A methionine on one helix of 15-hydroxyprostaglandin dehydrogenase [NAD(+)], from Chelicerata, marks the site studied here. A 94-residue minibinder rests against that helix and pairs with a nearby target strand. All structures and binding effects are computed, and none has been checked by experiment.

Target sequence: MDKRKSACGGEIINIASVAGFEARPLLPVYCATKHAVVGLTKSYGSDYHLERTGVRVNAICPTKTKTNLQLNISSHSLDEAECTRLAANVKFLEPEEVAEALMQLLQDGKNGAMLKVDPTGRSYV

Starting binder: HPRRIYIIIDLETGTATIIFLNGGPDSSIYVVYIGFEPDPDDPNKLTVTLVLVDKDDPKDVRTRTVEVEIDDRGTATIRIDDGNDRFTVIVTVI

Backbone model:
């Protein structure tokens, strides 16, 4: 498929996690889900699909963030009290740090990329 | 017509997908992050936090928090209209 004639495309940003490429012993289902999101991102974020659809697919992979989703993850862990206690020892991202990384990802024009975001900064994995 | 941004949220997996369609509006404002929190007293209510970035001034990061009601199809509509930025966010919860 020759995209020079289509002139159009789009972008899909999956919200993954560092759990998409690291183990979390107390959150096996969460980790499996996030690993699957990384796999889908790599598969659809390929030249094969970009050439046929004009759509780029990337993922942002944050560490723990001070929002919404964190309320439900501990309650679905193998050990809610231990999961909560371990989380108290980690530095949480502010939502604004994730937004800045997402903007970087959109500006960089990547395809099939995972942008890791943690308190020390951002890096492609 | 106003720009539309589509967002799919899977509450069980914590997965969110932001869809940017080609040929979108000329607005410089992007929704680049979504937080959400279910209402503990009403399963059809969700507090959504949108983080907005002006691509022409990317250090201007703004946050909008909106309480929405999810309809029978699992969707809600958020209209952003602060005089300079008009767009609609369609949220689907699966």
């Amino acid at each position: 498929m020759d995209k020079r004639k289509s002139a159009c495309g789009g972008e899909i940003i999956n919200i993954a996690s560092v759990a998409g490429f690291e183990a979390r012993p107390l959150l096996p289902v969460y980790c499996a889900t996030k690993h699957a999101v990384v796999g889908l991102t790599k598969s659809y974020g390929s030249d094969y699909h970009l050439e046929r659809t004009g759509v780029r697919v990337n993922a942002i992979c944050p560490t723990k963030t001070k929002t919404n989703l964190q309320l439900n993850i501990s309650s679905h862990s193998l050990d809610e009290a231990e999961c909560t206690r371990l989380a108290a020892n980690v530095k949480f991202l502010e939502p604004e740090e994730v937004a800045e990384a997402l903007m970087q990802l959109l500006q960089d024009g990547k395809n099939g990329a995972m942008l890791k975001v943690d308190p020390t900064g951002r890096s492609y994995v | 017509h106003p720009r539309r941004i589509y967002i799919i949220i899977d509450l069980e997996t914590g997965t969110a997908t932001i869809i940017f369609l080609n040929g979108g509006p000329d607005s410089s404002i992007y929704v680049v992050y979504i937080g959400f929190e279910p209402d503990p007293d009403d399963p059809n209510k969700l507090t959504v936090t949108l983080v907005l970035v002006d691509k022409d001034d990317p250090k201007d990061v703004r946050t909008r928090t909106v309480e929405v009601e999810i309809d029978d199809r699992g969707t809600a509509t958020i209209r952003i209209d602060d005089g300079n930025d008009r767009f609609t966010v369609i949220v689907t919860v699966i």

At the start, the binder's second strand makes backbone hydrogen bonds with target Glu11, Ile13 and Ile15. Binder Val32, Val51 and Val53 lie against the helix carrying target Ala99, Leu102 and Met103. Each candidate makes replacements in the running best, initially this design, and is compared with it.

What happens with L11W/I34Q/V53Q?

Result: This candidate is expected to reduce affinity and is dropped. No reliable binding pose emerges. Binder Leu11 and Ile34 have no stable target contacts beforehand, while Val53, on the fourth strand, rests against target Met103. Polar glutamine may suit that greasy neighbor poorly, but any of the replacements could be responsible.

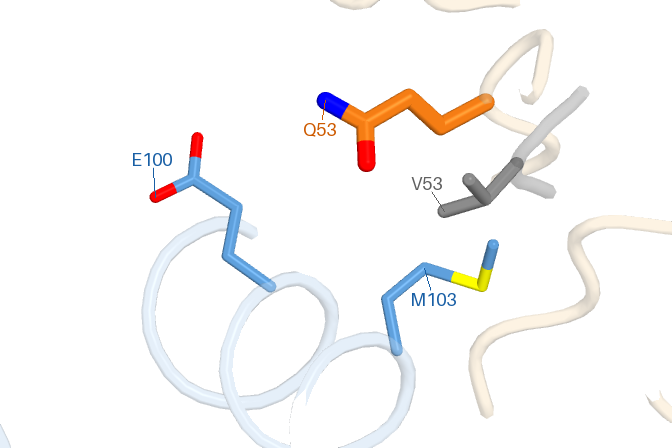
V53Q is shown with target Glu100 and Met103, with the old side chain gray, the new one orange and target residues blue. In every panel, a dashed line is a polar contact in that particular model; the discussion ignores those that don't recur across predictions.

How does the loop replacement N22R fare?

Result: Predicted affinity is about the same, so the starting design stays. Like asparagine, binder Arg22 touches target Cys8 and pairs its backbone with Gly9, though it loses the other Gly9 contacts. A backbone bond needs no particular side chain, which may explain the tolerance.

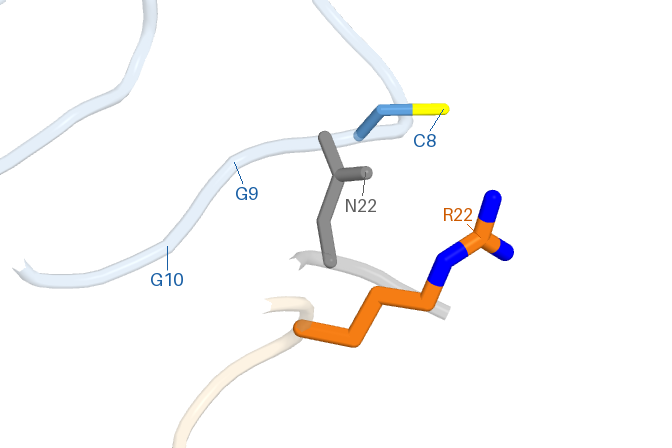
N22R is shown with target Cys8, Gly9 and Gly10.

What does A16E/F36N/V51A do?

Result: Little change in affinity is expected, and the candidate is set aside. Binder Glu16 keeps alanine's backbone bond and packing with target Ile15, and position 36 still only grazes the target. Shortening binder Val51 removes its contact with target Ala99, but the pose shifts and binder Ile34 meets Pro95 and Ala99, perhaps compensating.

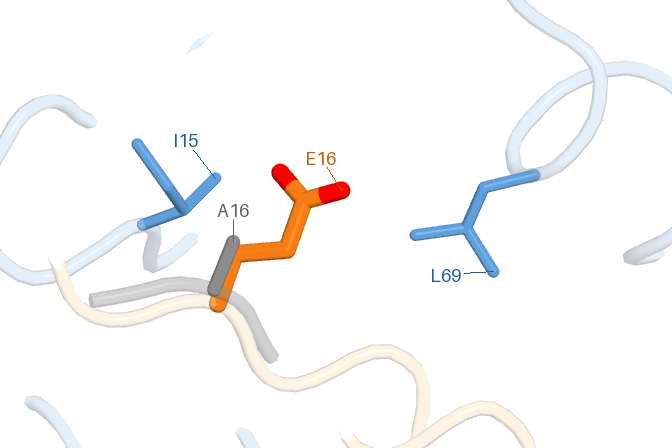
A16E is shown with target Ile15 and Leu69.

What follows from P38S, on the third strand?

Result: Expected affinity hardly moves, and proline stays. Neither residue makes lasting contact with the target, consistent with a position outside the interface.

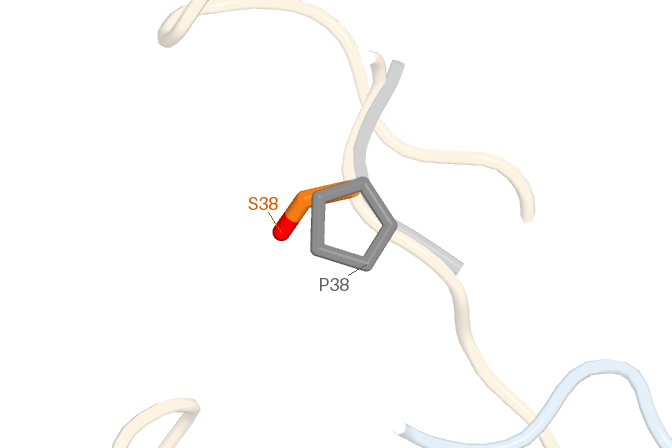
P38S is shown with the old binder laid onto the new pose and no target residue near enough to draw.

How does A16E behave alone?

Result: It is expected to leave affinity roughly unchanged and is not kept. In a shifted pose, binder Glu16 only brushes target Ile15 and Lys34, and the backbone bonds to Ile15 and Gly9 disappear. Binder Ile34 gains contact with target Pro95. The added charge finds no salt bridge, even with a lysine nearby.

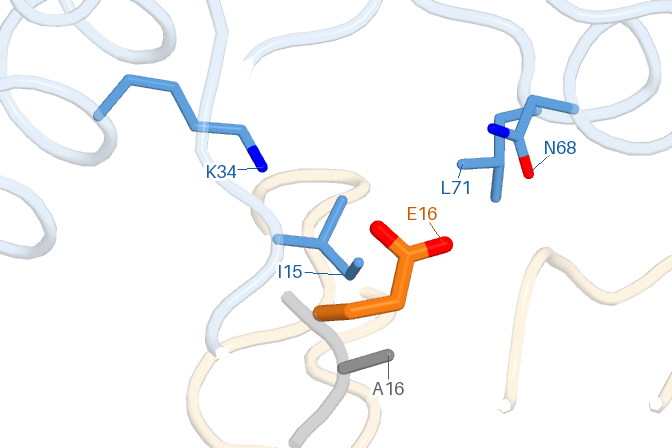
A16E is shown with target Ile15, Lys34, Asn68 and Leu71.

What is the effect of D81E, on the sixth strand?

Result: The replacement is expected to enhance affinity and joins the running best. It lengthens an acidic side chain by one carbon, but neither version has a steady target partner, so the contacts do not explain the gain.

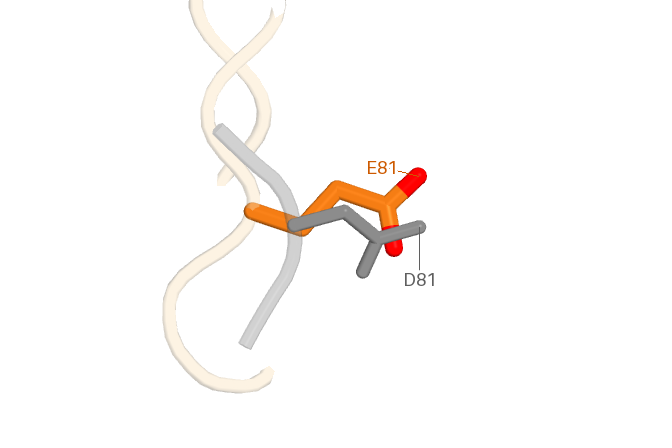
D81E is shown with no target residue within drawing range.

How does A16I/E37Q/V61R compare?

Result: Enhanced affinity is expected, and all three replacements are carried forward. Binder Ile16 keeps the backbone bond to target Ile15 and offers it a larger nonpolar side chain, of a branched kind that favors strands. Binder Gln37 loses glutamate's hydrogen bond to target Asn68. On the fifth strand, binder Val61 touches target Glu96, whereas Arg61 forms a salt bridge with Glu100. The candidate does not separate these contributions.

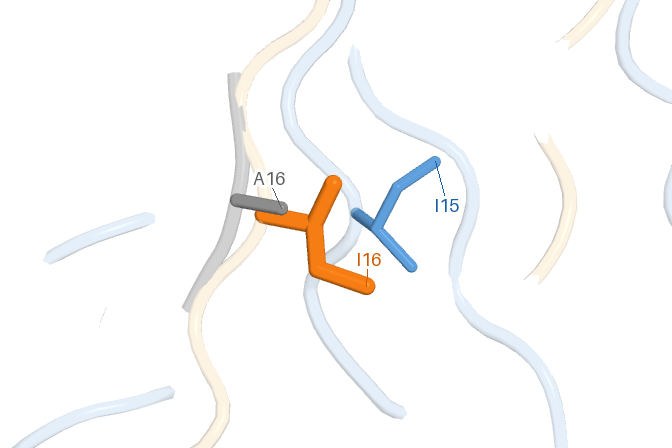
A16I is shown with target Ile15.

What happens with V53W?

Result: This replacement is expected to enhance affinity greatly and enters the running best. Binder Val53 reaches only target Met103, while tryptophan spans Met103, Leu106 and Gln107. The pose shifts, giving up some other helix contacts but adding hydrogen bonds from binder Thr13 and Thr15 to target Lys34, and from binder Lys55 to the backbone of target Leu106. The broad ring probably both covers nonpolar surface and seats the binder differently.

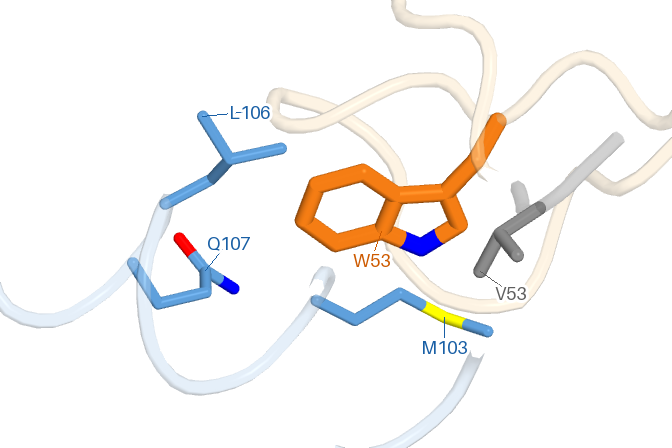
V53W is shown with target Met103, Leu106 and Gln107.

What comes of I18L/N22R/V32F?

Result: A large reduction in affinity is expected, so the candidate is discarded. Binder Val32, on the third strand, nestles against target Ala99, Leu102 and Met103, but phenylalanine holds none of these contacts. Binder Leu18 keeps its backbone bond to target Ile13 and adds contact with Leu102, while binder Arg22 lies near the like charge of target Arg56. The recently gained bonds to target Lys34 and Leu106 vanish. Crowding at position 32 and charge repulsion are both plausible causes.

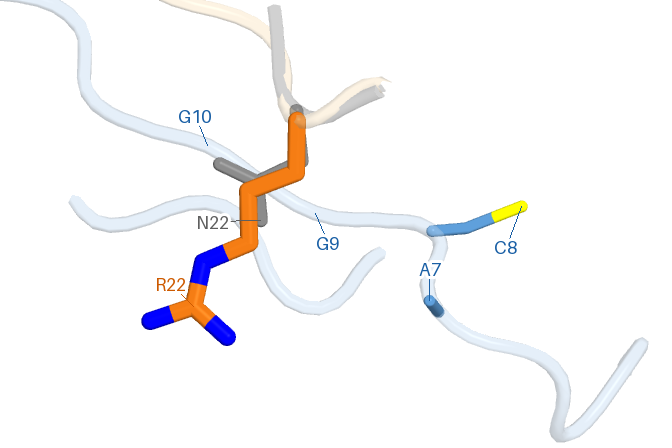
N22R is shown with target Ala7, Cys8, Gly9 and Gly10.

And how does N22R/V32F/Y33V fare?

Result: It too is expected to reduce affinity sharply and is dropped. In a shifted pose, binder Phe32 meets target Leu102, Met103 and Leu106, while binder Trp53 loses Leu106 and Gln107. The two rings may compete for the same surface. Shrinking binder Tyr33 removes its contact with target Pro95. Binder Arg22 forms a salt bridge with target Glu11, which does not rescue the combination.

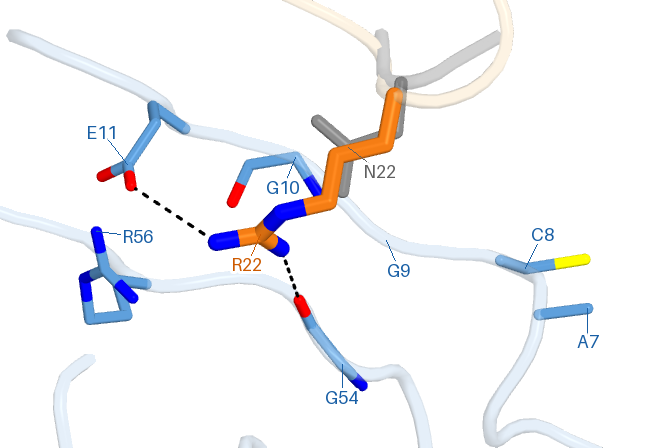
N22R is shown with the target loop from Ala7 to Gly10, plus Glu11, Gly54 and Arg56.

What does N22R alone do to the current running best?

Result: Here it is expected to reduce affinity, and asparagine stays. The local contacts with target Gly9 survive, but binder Trp53 and Lys55 lose target Leu106, and binder Tyr33 loses Pro95. Since this replacement is neutral in the starting design, its cost seems to depend on the pose. The loss is smaller than in the two preceding candidates, casting suspicion on their shared V32F, which is never tested alone.

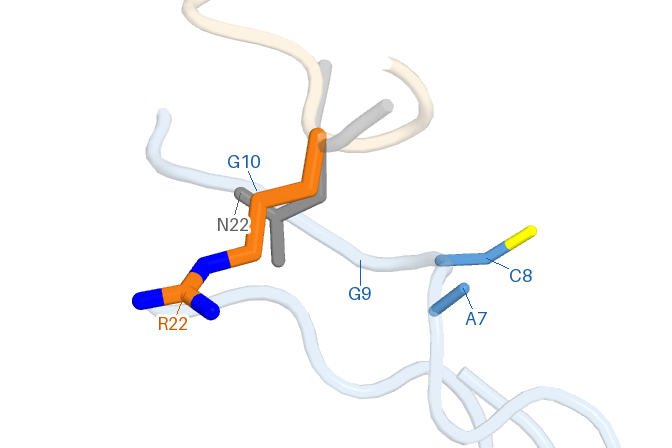
N22R is shown beside target Ala7, Cys8, Gly9 and Gly10.

What does I9Y do on the first strand?

Result: Affinity is expected to hold about level, and the running best stands. Binder Ile9 only skims target Leu69, whereas tyrosine lies against it and hydrogen-bonds to its backbone. Such a bond may do little more than replace one with water.

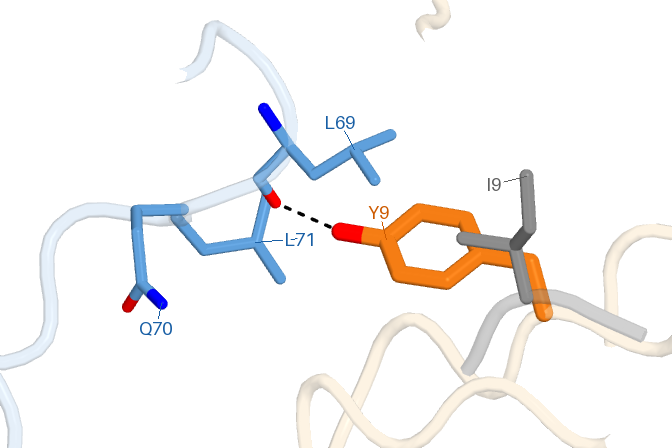
I9Y is shown with target Leu69, Gln70 and Leu71.

How does T17E compare?

Result: No real change in affinity is predicted, so threonine remains. On the pairing strand, binder Thr17 hydrogen-bonds to target Asn14, while glutamate instead leans on Ile12. The two contacts may be of similar worth.

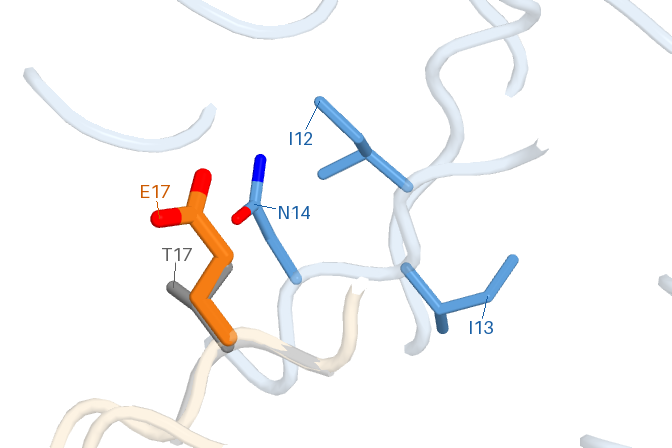
T17E is shown with target Ile12, Ile13 and Asn14.

What follows from W53L?

Result: Expected affinity falls steeply, and tryptophan is retained. Binder Leu53 keeps target Met103 but trades Leu106 and Gln107 for Ala99 and Glu100. The pose shifts, breaking the hydrogen bonds from binder Thr13 and Thr15 to target Lys34. Leucine and valine are both nonpolar, so tryptophan's advantage probably lies in its breadth and reach.

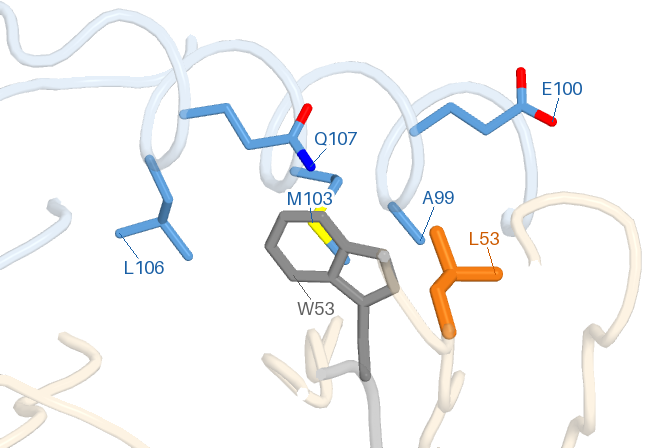
W53L is shown with target Ala99, Glu100, Met103, Leu106 and Gln107.

What is the effect of I16M?

Result: This candidate is expected to reduce affinity and is not adopted. Binder Met16 keeps both the backbone bond and the packing with target Ile15, so the contacts offer no clear cause. Flexible methionine may brace the strand less well than isoleucine, although alanine and glutamate perform alike here in the starting design.

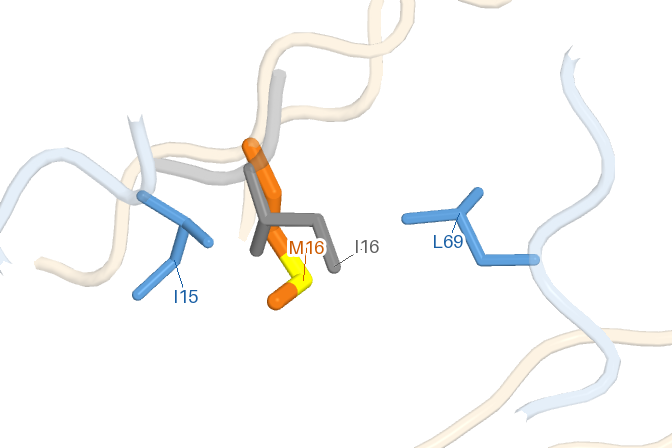
I16M is shown with target Ile15 and Leu69.

What happens with G23V, in the loop after the pairing strand?

Result: Reduced affinity is expected, so glycine stays. Binder Gly23 grazes target Ala7, and valine finds no stable partner. Neighboring Asn22 loses its backbone bond to target Gly9, and binder Trp53 and Lys55 lose Leu106. Glycine allows backbone angles that valine resists, so the loop may need that freedom.

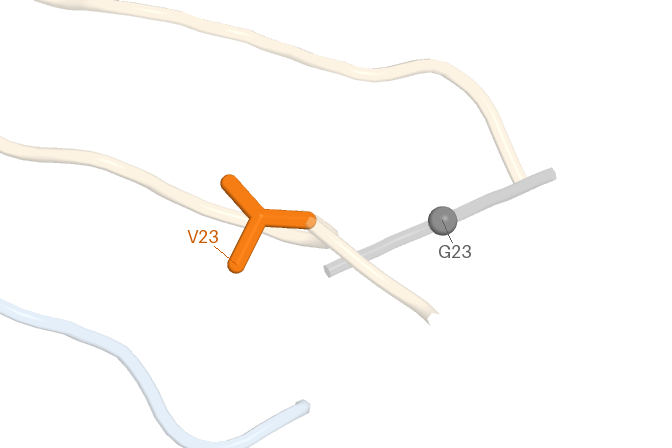
G23V is shown with the old binder laid onto the new pose and no target residue close enough to appear.

How does R61M fare?

Result: Predicted affinity is essentially unchanged, and arginine is kept. In the running best, binder Arg61 both touches target Met103 and forms a salt bridge with Glu100. Methionine preserves only the Met103 contact, suggesting that the charge pair is dispensable.

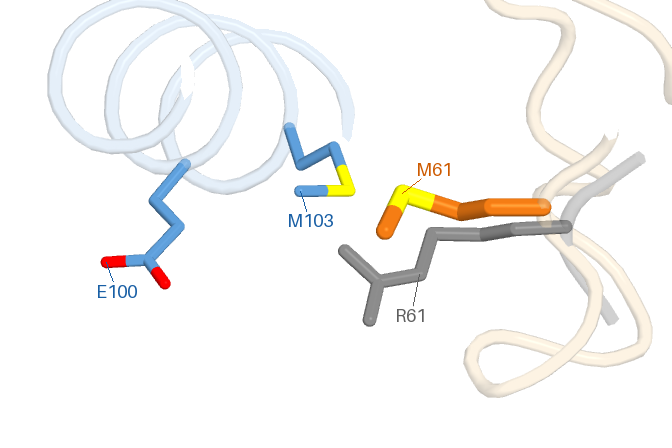
R61M is shown with target Glu100 and Met103.

The best design overall carries A16I/E37Q/V53W/V61R/D81E. It is expected to bind far more strongly than the start, and its interface is modeled with confidence.

Final binder: HPRRIYIIIDLETGTITIIFLNGGPDSSIYVVYIGFQPDPDDPNKLTVTLVLWDKDDPKDRRTRTVEVEIDDRGTATIRIEDGNDRFTVIVTVI

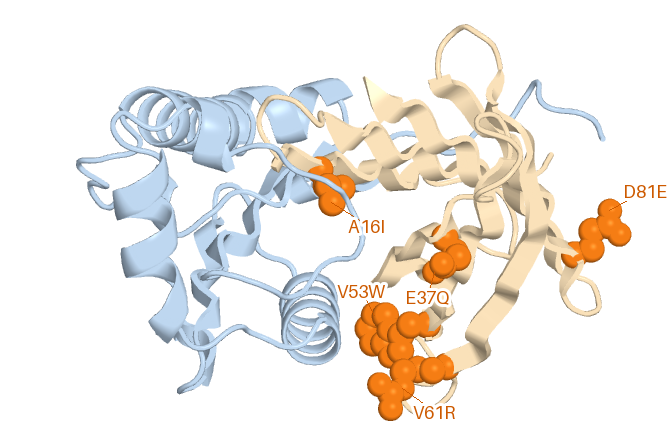
The final complex is shown with the target pale blue, the binder pale orange and the side chains that differ from the start as orange spheres.

Above all, the predictions favor a broad aromatic side chain at binder position 53, where tryptophan covers target Met103, Leu106 and Gln107 and smaller nonpolar residues fall well short. Beside it, compact Val32 fits against target Ala99, Leu102 and Met103, while binder Tyr33 rests on Pro95. Position 61 accepts either arginine or methionine against target Met103.

The models also favor preserving the backbone bonds from binder positions 16, 18, 20 and 22 to target Ile15, Ile13, Glu11 and Gly9, with isoleucine at 16 and Asn22 and Gly23 in the following loop. Hydrogen bonds from binder Thr13 and Thr15 to target Lys34, and from binder Lys55 to target Leu106, accompany the best pose. Glu81 is favored for reasons the contacts leave open.

In that pose, the predictions argue against leucine at 53, methionine at 16, arginine at 22, valine at 23 and, less certainly, phenylalanine at 32. An extra hydrogen bond or salt bridge does not by itself promise higher predicted affinity, especially when the hold on the target helix slips.